KdpE is a bacterial response regulator that controls transcription of the kdp potassium-uptake operon. The site addressed here consisted of two helices and the loops near them.

Target sequence: MSNDSKILIIEDEAPIRRFLDILTTGHGYQVKTVETAQEGLKQITTWNPHLLLLDLGLPDADGLDFTKELRLWTEIPIIVISARDKEADKVLALDAGANDYLTKPFGSEELLARIRVALRMNATMSAEDVIQYQFGDVILNVAMQTVTRFDESIKLTPKEYKILTLLAKNMGKVLTHKQILKEVWGGNYTEHAHYVRIHIAQLRHKIEASPAQPQYIITENGVGYRLINDD

Starting nanobody (VHH): EVQLVESGGGLVQPGGSLRLSCAASDYTVSIGGTGWYRQAPGKGREFVAAIYGIGITTYADSVKGRFTISRDNSKNTVYLQMNSLRAEDTAVYYCAAFRRGRGIGFYWGQGTQVTVSS

The predicted pose of the binder on its target:
Amino acid sequence: MSNDSKILIIEDEAPIRRFLDILTTGHGYQVKTVETAQEGLKQITTWNPHLLLLDLGLPDADGLDFTKELRLWTEIPIIVISARDKEADKVLALDAGANDYLTKPFGSEELLARIRVALRMNATMSAEDVIQYQFGDVILNVAMQTVTRFDESIKLTPKEYKILTLLAKNMGKVLTHKQILKEVWGGNYTEHAHYVRIHIAQLRHKIEASPAQPQYIITENGVGYRLINDD
Amino acid sequence: EVQLVESGGGLVQPGGSLRLSCAASDYTVSIGGTGWYRQAPGKGREFVAAIYGIGITTYADSVKGRFTISRDNSKNTVYLQMNSLRAEDTAVYYCAAFRRGRGIGFYWGQGTQVTVSS
């Protein structure tokens, strides 16, 4: 099975960039490469990679300062790849916020192992840190607070958005009417199950191809609702 | 509480210019990353420009060369100078500040309408 993890490679030397791209793509990762800190920042904020492979020798910024900048606002794993092999250089990179340091030249198996470790640590991240959910042709972007279907924006009310986000964070799990009321309306509303039914009906009209035969937002009769992926 | 207040939107003819402002409170624009996103009717929210604590700026390809992001640290304000405006620049423009977390998150302003029409 192909790997859904997204790796951004920031490296200005073409032979190394090509090698890293081929190696990681060949092992099933989704990969983008850029040559500068500037393009790296753009891709981090627009593509949302799960891992960065970062060469410190960037043409437009000090790589350590770039690493420190990223750590002001993100915890995406960073593996630094560098020709600098002194203990002090490794410590500086780690203190700047890198997760790991790999000295050139490096073996393919060593890099792949460090990638797996870094991604495994990221996989323990809570549902609150997930920035995007997809089910069928619907994309819920939690970071941007947007919902699209077939690249078209879908306007949700605040309650509809909260319900959809709650269901997505609990994908496949049945949430009871009381659980939904508590999380979306607060504890004082747990006796008002019809509020949930009304909002689910409105949500289905906005995101289901056939609201009467929903594919994603499933009623569990007498209990509540769940969101499923149609795979 | 982080608050972002946009201003400077309006109606402008093609080829004209506008300057958007985003005044921040409880968020220091000289340290954190701040930027602009836009949403045209029926479209998703799309990246326009950002400025980072280390002074690097980034731009969407569609606006590069026409738009300039800047900041005034003494006023804690981020600006978007929009030149050579086109009809496709019509959108609600949102100020965004990067929210620290395990993923990429944002604090959002309320938005300001920009309309480019002859």

All structures and mutation effects described here came from computation, and none was measured in the lab. Residues are numbered sequentially along each chain, not by an antibody scheme.

In the starting model, the binder's CDR2 lay across the target helices carrying Gln38, Leu41 and Lys42 on one side and Phe66, Glu69 and Trp73 on the other. CDR3 met the target at Thr45, Trp73 and the loop that follows. From the binder's framework, Phe47 touched target Thr46, and Asp61 formed a salt bridge with target Lys42. Each round mutated the baseline, meaning the best design up to that point.

## Round 1: G101S

G101S, in CDR3, was predicted to be advantageous and entered the baseline. Binder Gly101 had made a backbone-to-backbone hydrogen bond with target Glu75. Serine kept it and added another with target Trp73, while binder Arg102 and Gly103 gained backbone hydrogen bonds to target Ile76 and Thr74, respectively. Since the gains involved the binder's main chain, the less flexible serine may have settled CDR3 into a shape that matched the target loop.

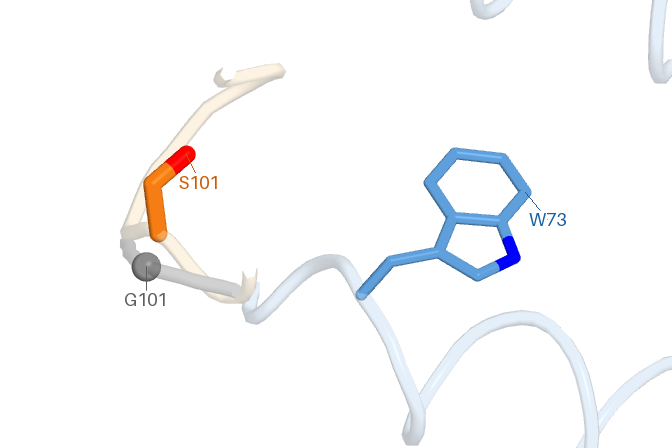
G101S beside target Trp73, with the old side chain in gray, the new one in orange and the target in blue. Dashes in these pictures mark polar contacts in a single prediction; the text goes by what most predictions agree on, which may be fewer bonds.

## Round 2: I56S+R99V

The pair I56S+R99V was predicted to be severely damaging. In CDR2, Ile56 had rested against target Ala37, Gln38 and Leu41, whereas Arg99 in CDR3 only grazed target Trp73. The variant could not be placed reliably on the target. Trading a hydrophobic contact for a small polar serine was a plausible cause, but neither mutation was tested alone.

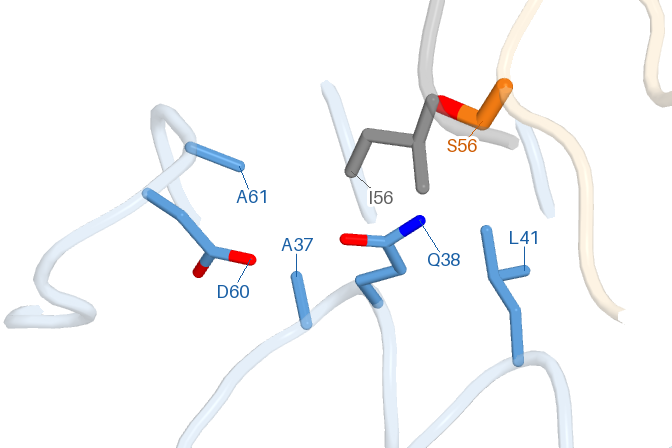
I56S near target Ala37, Gln38 and Leu41.

## Round 3: I54K

I54K, in CDR2, came out as highly damaging in the prediction. Binder Ile54 had lain against target Phe66 and Glu69, with a backbone hydrogen bond to the latter, and lysine left no dependable binding arrangement. Although a nearby glutamate might seem to invite a positive charge, this position probably needed a nonpolar side chain.

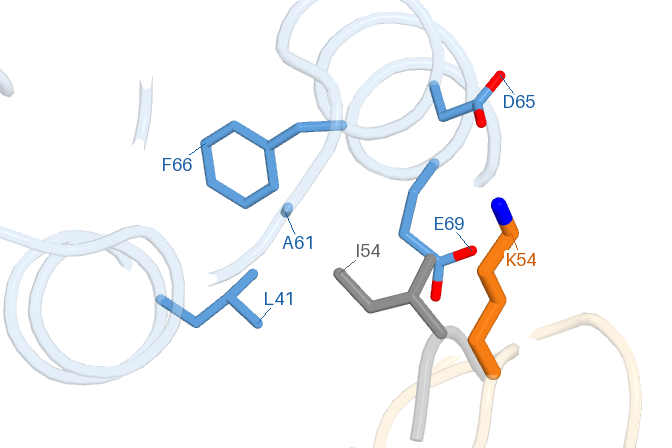
I54K with target Asp65, Phe66 and Glu69 among its neighbors.

## Round 4: T57N

T57N was predicted to be tolerated, with no clear gain, so the baseline kept threonine. Both residues at this CDR2 position hydrogen-bonded to target Gln38 through the backbone, which may explain why the side chain mattered little. Nearby, binder Phe47 gained contact with target Lys42, binder Tyr52 exchanged target Thr45 for Glu69, and binder Ile54 lost its hydrogen bond to that glutamate.

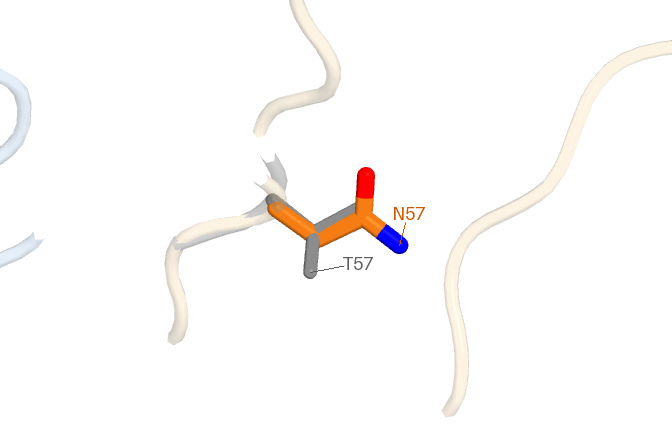
T57N, with the old binder overlaid on the new pose and no target residue near enough to draw.

## Round 5: T58R

The prediction for T58R was strongly damaging. Thr58 in CDR2 had nestled against target Gln38 and Lys42, and with arginine no credible complex emerged. The longer side chain may have crowded the helix, and it would have brought a positive charge close to the target lysine.

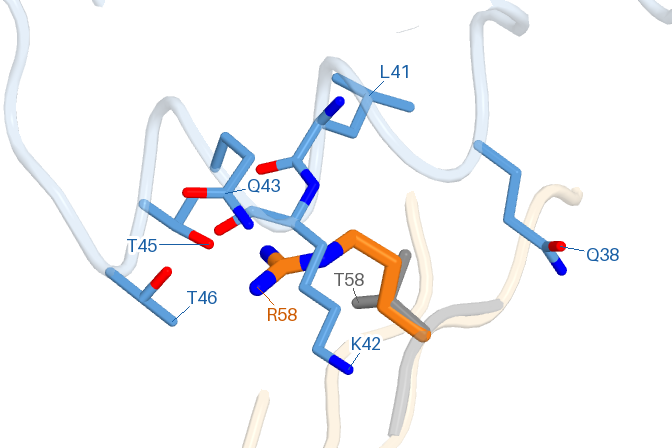
T58R overlaid on the earlier pose, near target Gln38, Lys42 and Thr45.

## Round 6: Y52N

Y52N, in CDR2, was predicted to be severely damaging. The ring of binder Tyr52 had bridged both target helices by touching Leu41, Thr45 and Trp73. The variant had no trustworthy fit, presumably because a short, polar asparagine could not cover this largely hydrophobic patch.

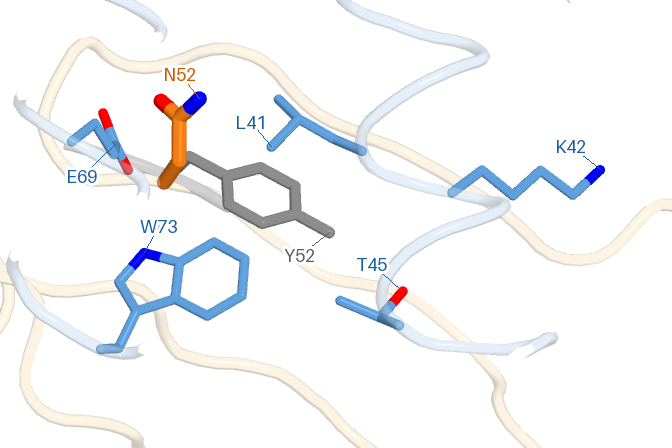
Y52N overlaid on the earlier pose, facing target Leu41, Thr45 and Trp73.

## Round 7: R99P+S101G

Together, the CDR3 mutations R99P+S101G were predicted to be highly damaging. Binder Arg99 had made only glancing contact with target Trp73, while binder Ser101 had paired with the target backbone at Trp73 and Glu75. No convincing placement remained. Restoring glycine undid the first round's gain, but the starting design had docked with glycine, so proline may also have distorted the loop.

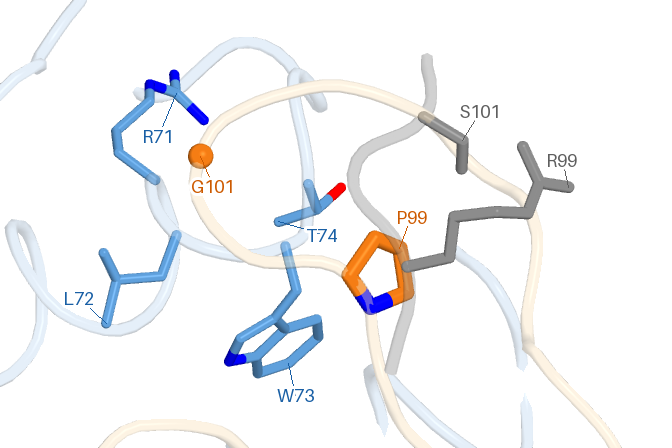
R99P+S101G overlaid on the earlier pose, alongside target Arg71 to Thr74.

## Round 8: T58S+G103N

T58S+G103N was predicted to be damaging and was dropped. In CDR2, Ser58 replaced threonine's packing against target Gln38 and Lys42 with a hydrogen bond to the Gln38 backbone. In CDR3, Asn103 preserved glycine's backbone hydrogen bond to target Thr74. The cost could have come from the missing threonine methyl group, from the loss of glycine's conformational freedom, or from both.

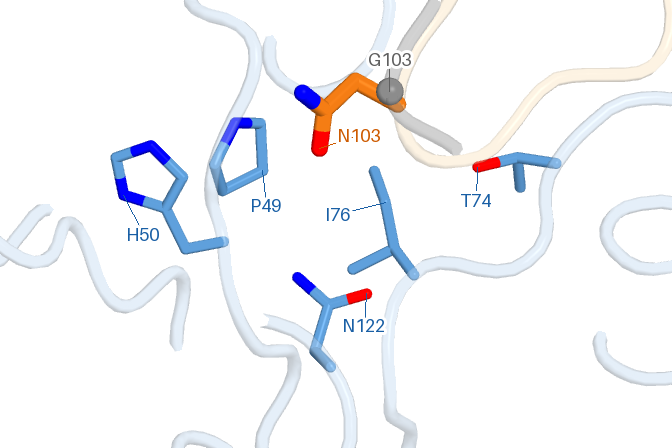
G103N near target Thr74 and Ile76, with the old binder overlaid on the new pose.

## Round 9: F98Y

For F98Y, in CDR3, the predicted effect was damaging. Tyrosine touched target Thr45 and Trp73 just as phenylalanine had. However, binder Tyr52 lost contact with target Thr45, and binder Arg102 lost a hydrogen bond to the backbone of target Thr124. The added hydroxyl may have been too bulky or too polar for this spot.

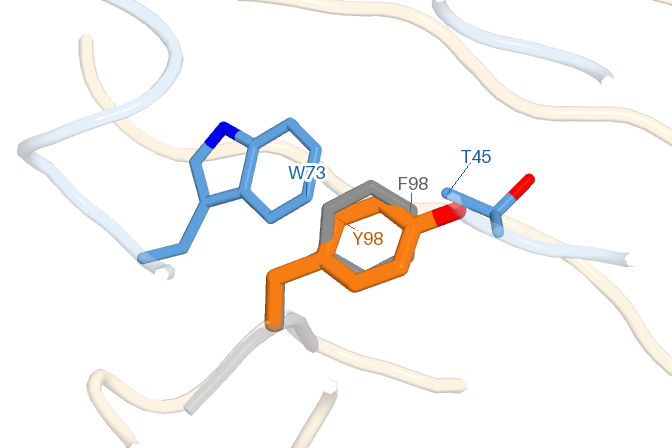
F98Y against target Thr45 and Trp73, with the old binder overlaid on the new pose.

## Round 10: T28D+R100P

T28D+R100P was predicted to be advantageous, and both mutations joined Ser101 in the baseline. Position 28 in CDR1 had no lasting target contact before or after. Arg100 in CDR3 had hydrogen-bonded to the backbone of target Arg71, leaned on target Trp73 and Glu75, and formed a salt bridge with that glutamate. Proline merely brushed target Leu72 and Trp73, yet binder Arg102 gained a backbone-to-backbone hydrogen bond with target Glu75. A stiffer loop may have outweighed the lost contacts, although the two mutations' contributions were not separated.

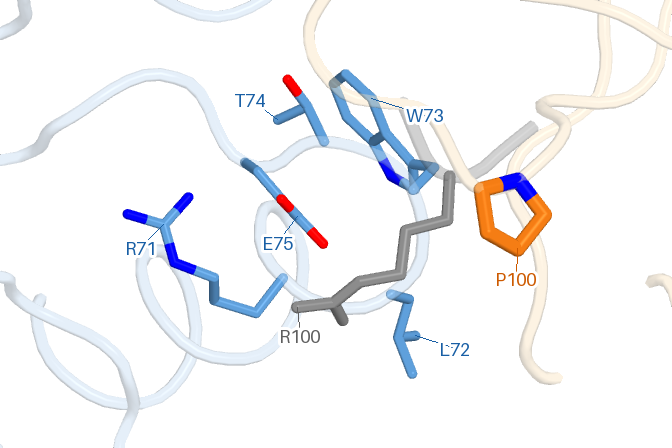
R100P beside the target stretch from Arg71 to Glu75.

## Round 11: F98L

F98L proved advantageous in the prediction and was carried forward. Binder Leu98 touched the same target residues as phenylalanine, Thr45 and Trp73, so the contacts did not explain the gain. Taken with the tyrosine result, it suggested that a smaller, fully nonpolar side chain fitted this space better.

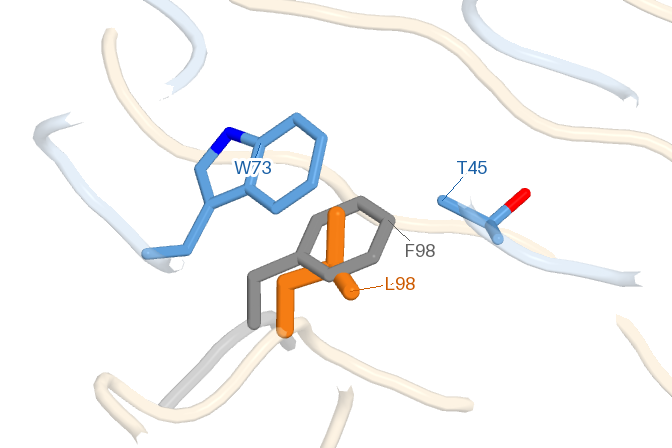
F98L next to target Thr45 and Trp73.

## Round 12: P100R+I104F

The CDR3 combination P100R+I104F was predicted to be severely damaging. Binder Ile104 had sat among target Ile44, Asn48, Trp73 and Ile76. In the variant the nanobody shifted, and its Phe104 met target Gln145 and Lys162 instead. The restored binder Arg100 lay against target Trp73 and hydrogen-bonded to the backbone of target Glu128. New hydrogen bonds formed elsewhere, but binder Phe47, Tyr59 and Leu98 lost contacts with target Thr46, Lys42 and Thr45, respectively. Because arginine had suited the original pose earlier, an oversized phenylalanine was the likelier cause, though it was not tested alone.

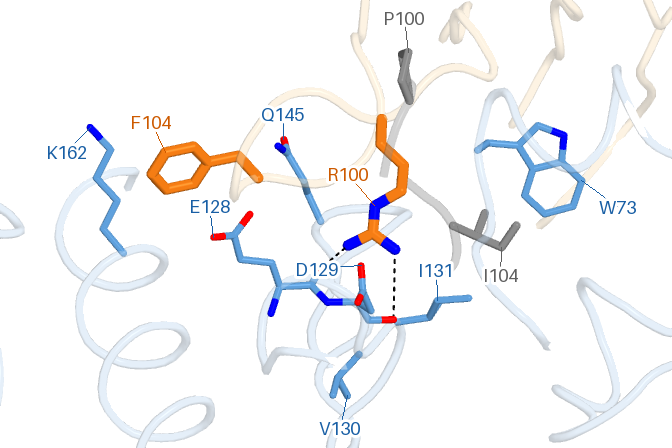
P100R+I104F with target Trp73, Glu128, Gln145 and Lys162, the old binder overlaid on the new pose.

## Round 13: G103M

G103M, in CDR3, had a strongly damaging predicted effect. Binder Gly103 had made a backbone hydrogen bond to target Thr74, and the methionine variant could not be docked with confidence. Along with the earlier asparagine variant, this suggested that the position had little room or needed a backbone shape best adopted by glycine.

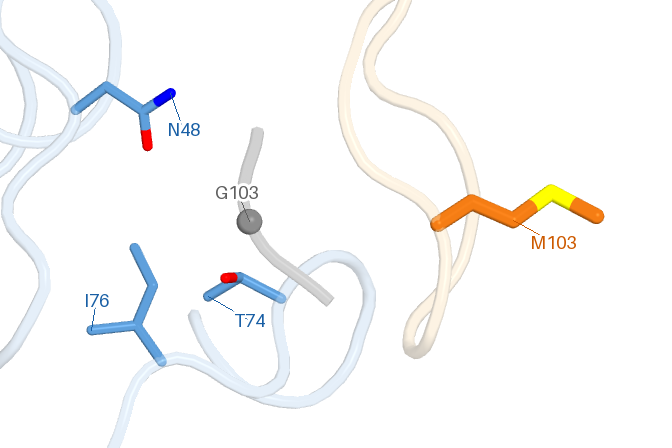
G103M overlaid on the earlier pose, near target Asn48, Thr74 and Ile76.

## Round 14: I54L

I54L was predicted to be tolerated, about level with the baseline, and was not adopted. In CDR2, Ile54 had touched target Phe66 and Glu69. Leucine touched target Asp65 and Glu69 and made a backbone hydrogen bond to the latter, while binder Ile56 lost contact with target Ala37. Unlike lysine, leucine retained the size and nonpolar character that this position seemed to need.

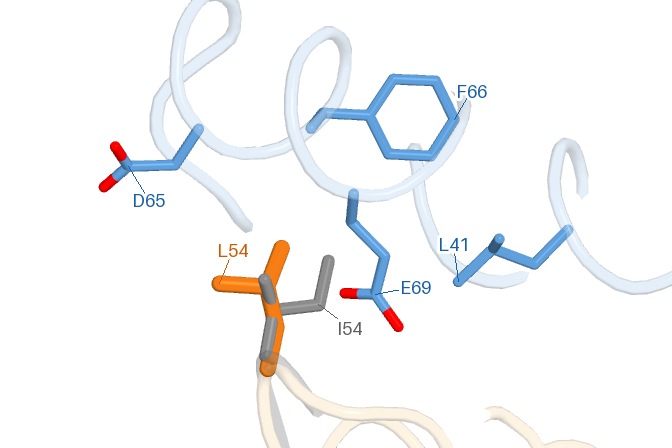
I54L among target Leu41, Asp65, Phe66 and Glu69.

## Round 15: Y59R

Y59R, in CDR2, was neutral in the prediction and left the baseline unchanged. Arginine kept tyrosine's backbone hydrogen bond to target Lys42. As at binder position 57, a main-chain contact apparently left the side chain free to vary.

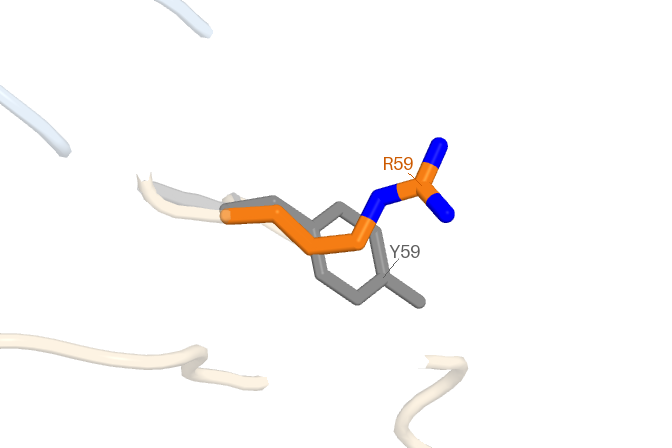
Y59R, with no target residue close enough to be shown.

## The resulting design

The best design came from round 11 and carried T28D+F98L+R100P+G101S. It was predicted to be far better than the starting nanobody, and its interface was modelled with confidence.

Final sequence: EVQLVESGGGLVQPGGSLRLSCAASDYDVSIGGTGWYRQAPGKGREFVAAIYGIGITTYADSVKGRFTISRDNSKNTVYLQMNSLRAEDTAVYYCAALRPSRGIGFYWGQGTQVTVSS

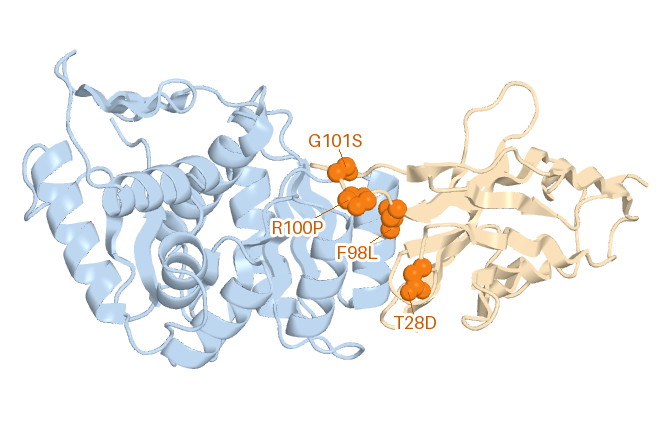
The final complex, with the target in pale blue, the binder in pale orange and the side chains changed from the start as orange spheres.

## What the predictions favored

On the target helices, the predictions favored hydrophobic cover from the binder: aromatic Tyr52 over target Leu41 and Trp73, isoleucine or leucine at binder position 54, and probably binder Ile56. Binder position 98 did best with compact leucine against target Thr45 and Trp73. Binder Thr58 suited the space beside target Lys42, which paired with binder Asp61. Binder positions 57 and 59 bonded through the backbone and accepted the substitutions tried.

Along target Trp73 to Ile76, the favored CDR3 made main-chain hydrogen bonds through Ser101, Arg102 and Gly103, with Ile104 as a hydrophobic anchor. Binder Pro100 was favored too, though it was introduced only together with Asp28.

The predictions argued against long, positively charged side chains at binder positions 54 and 58, a small polar one at 52, tyrosine at 98, and added bulk at 103 or, probably, 104. Replacing binder Arg99 also warranted caution, since both paired variants that did so were predicted to be severely damaging.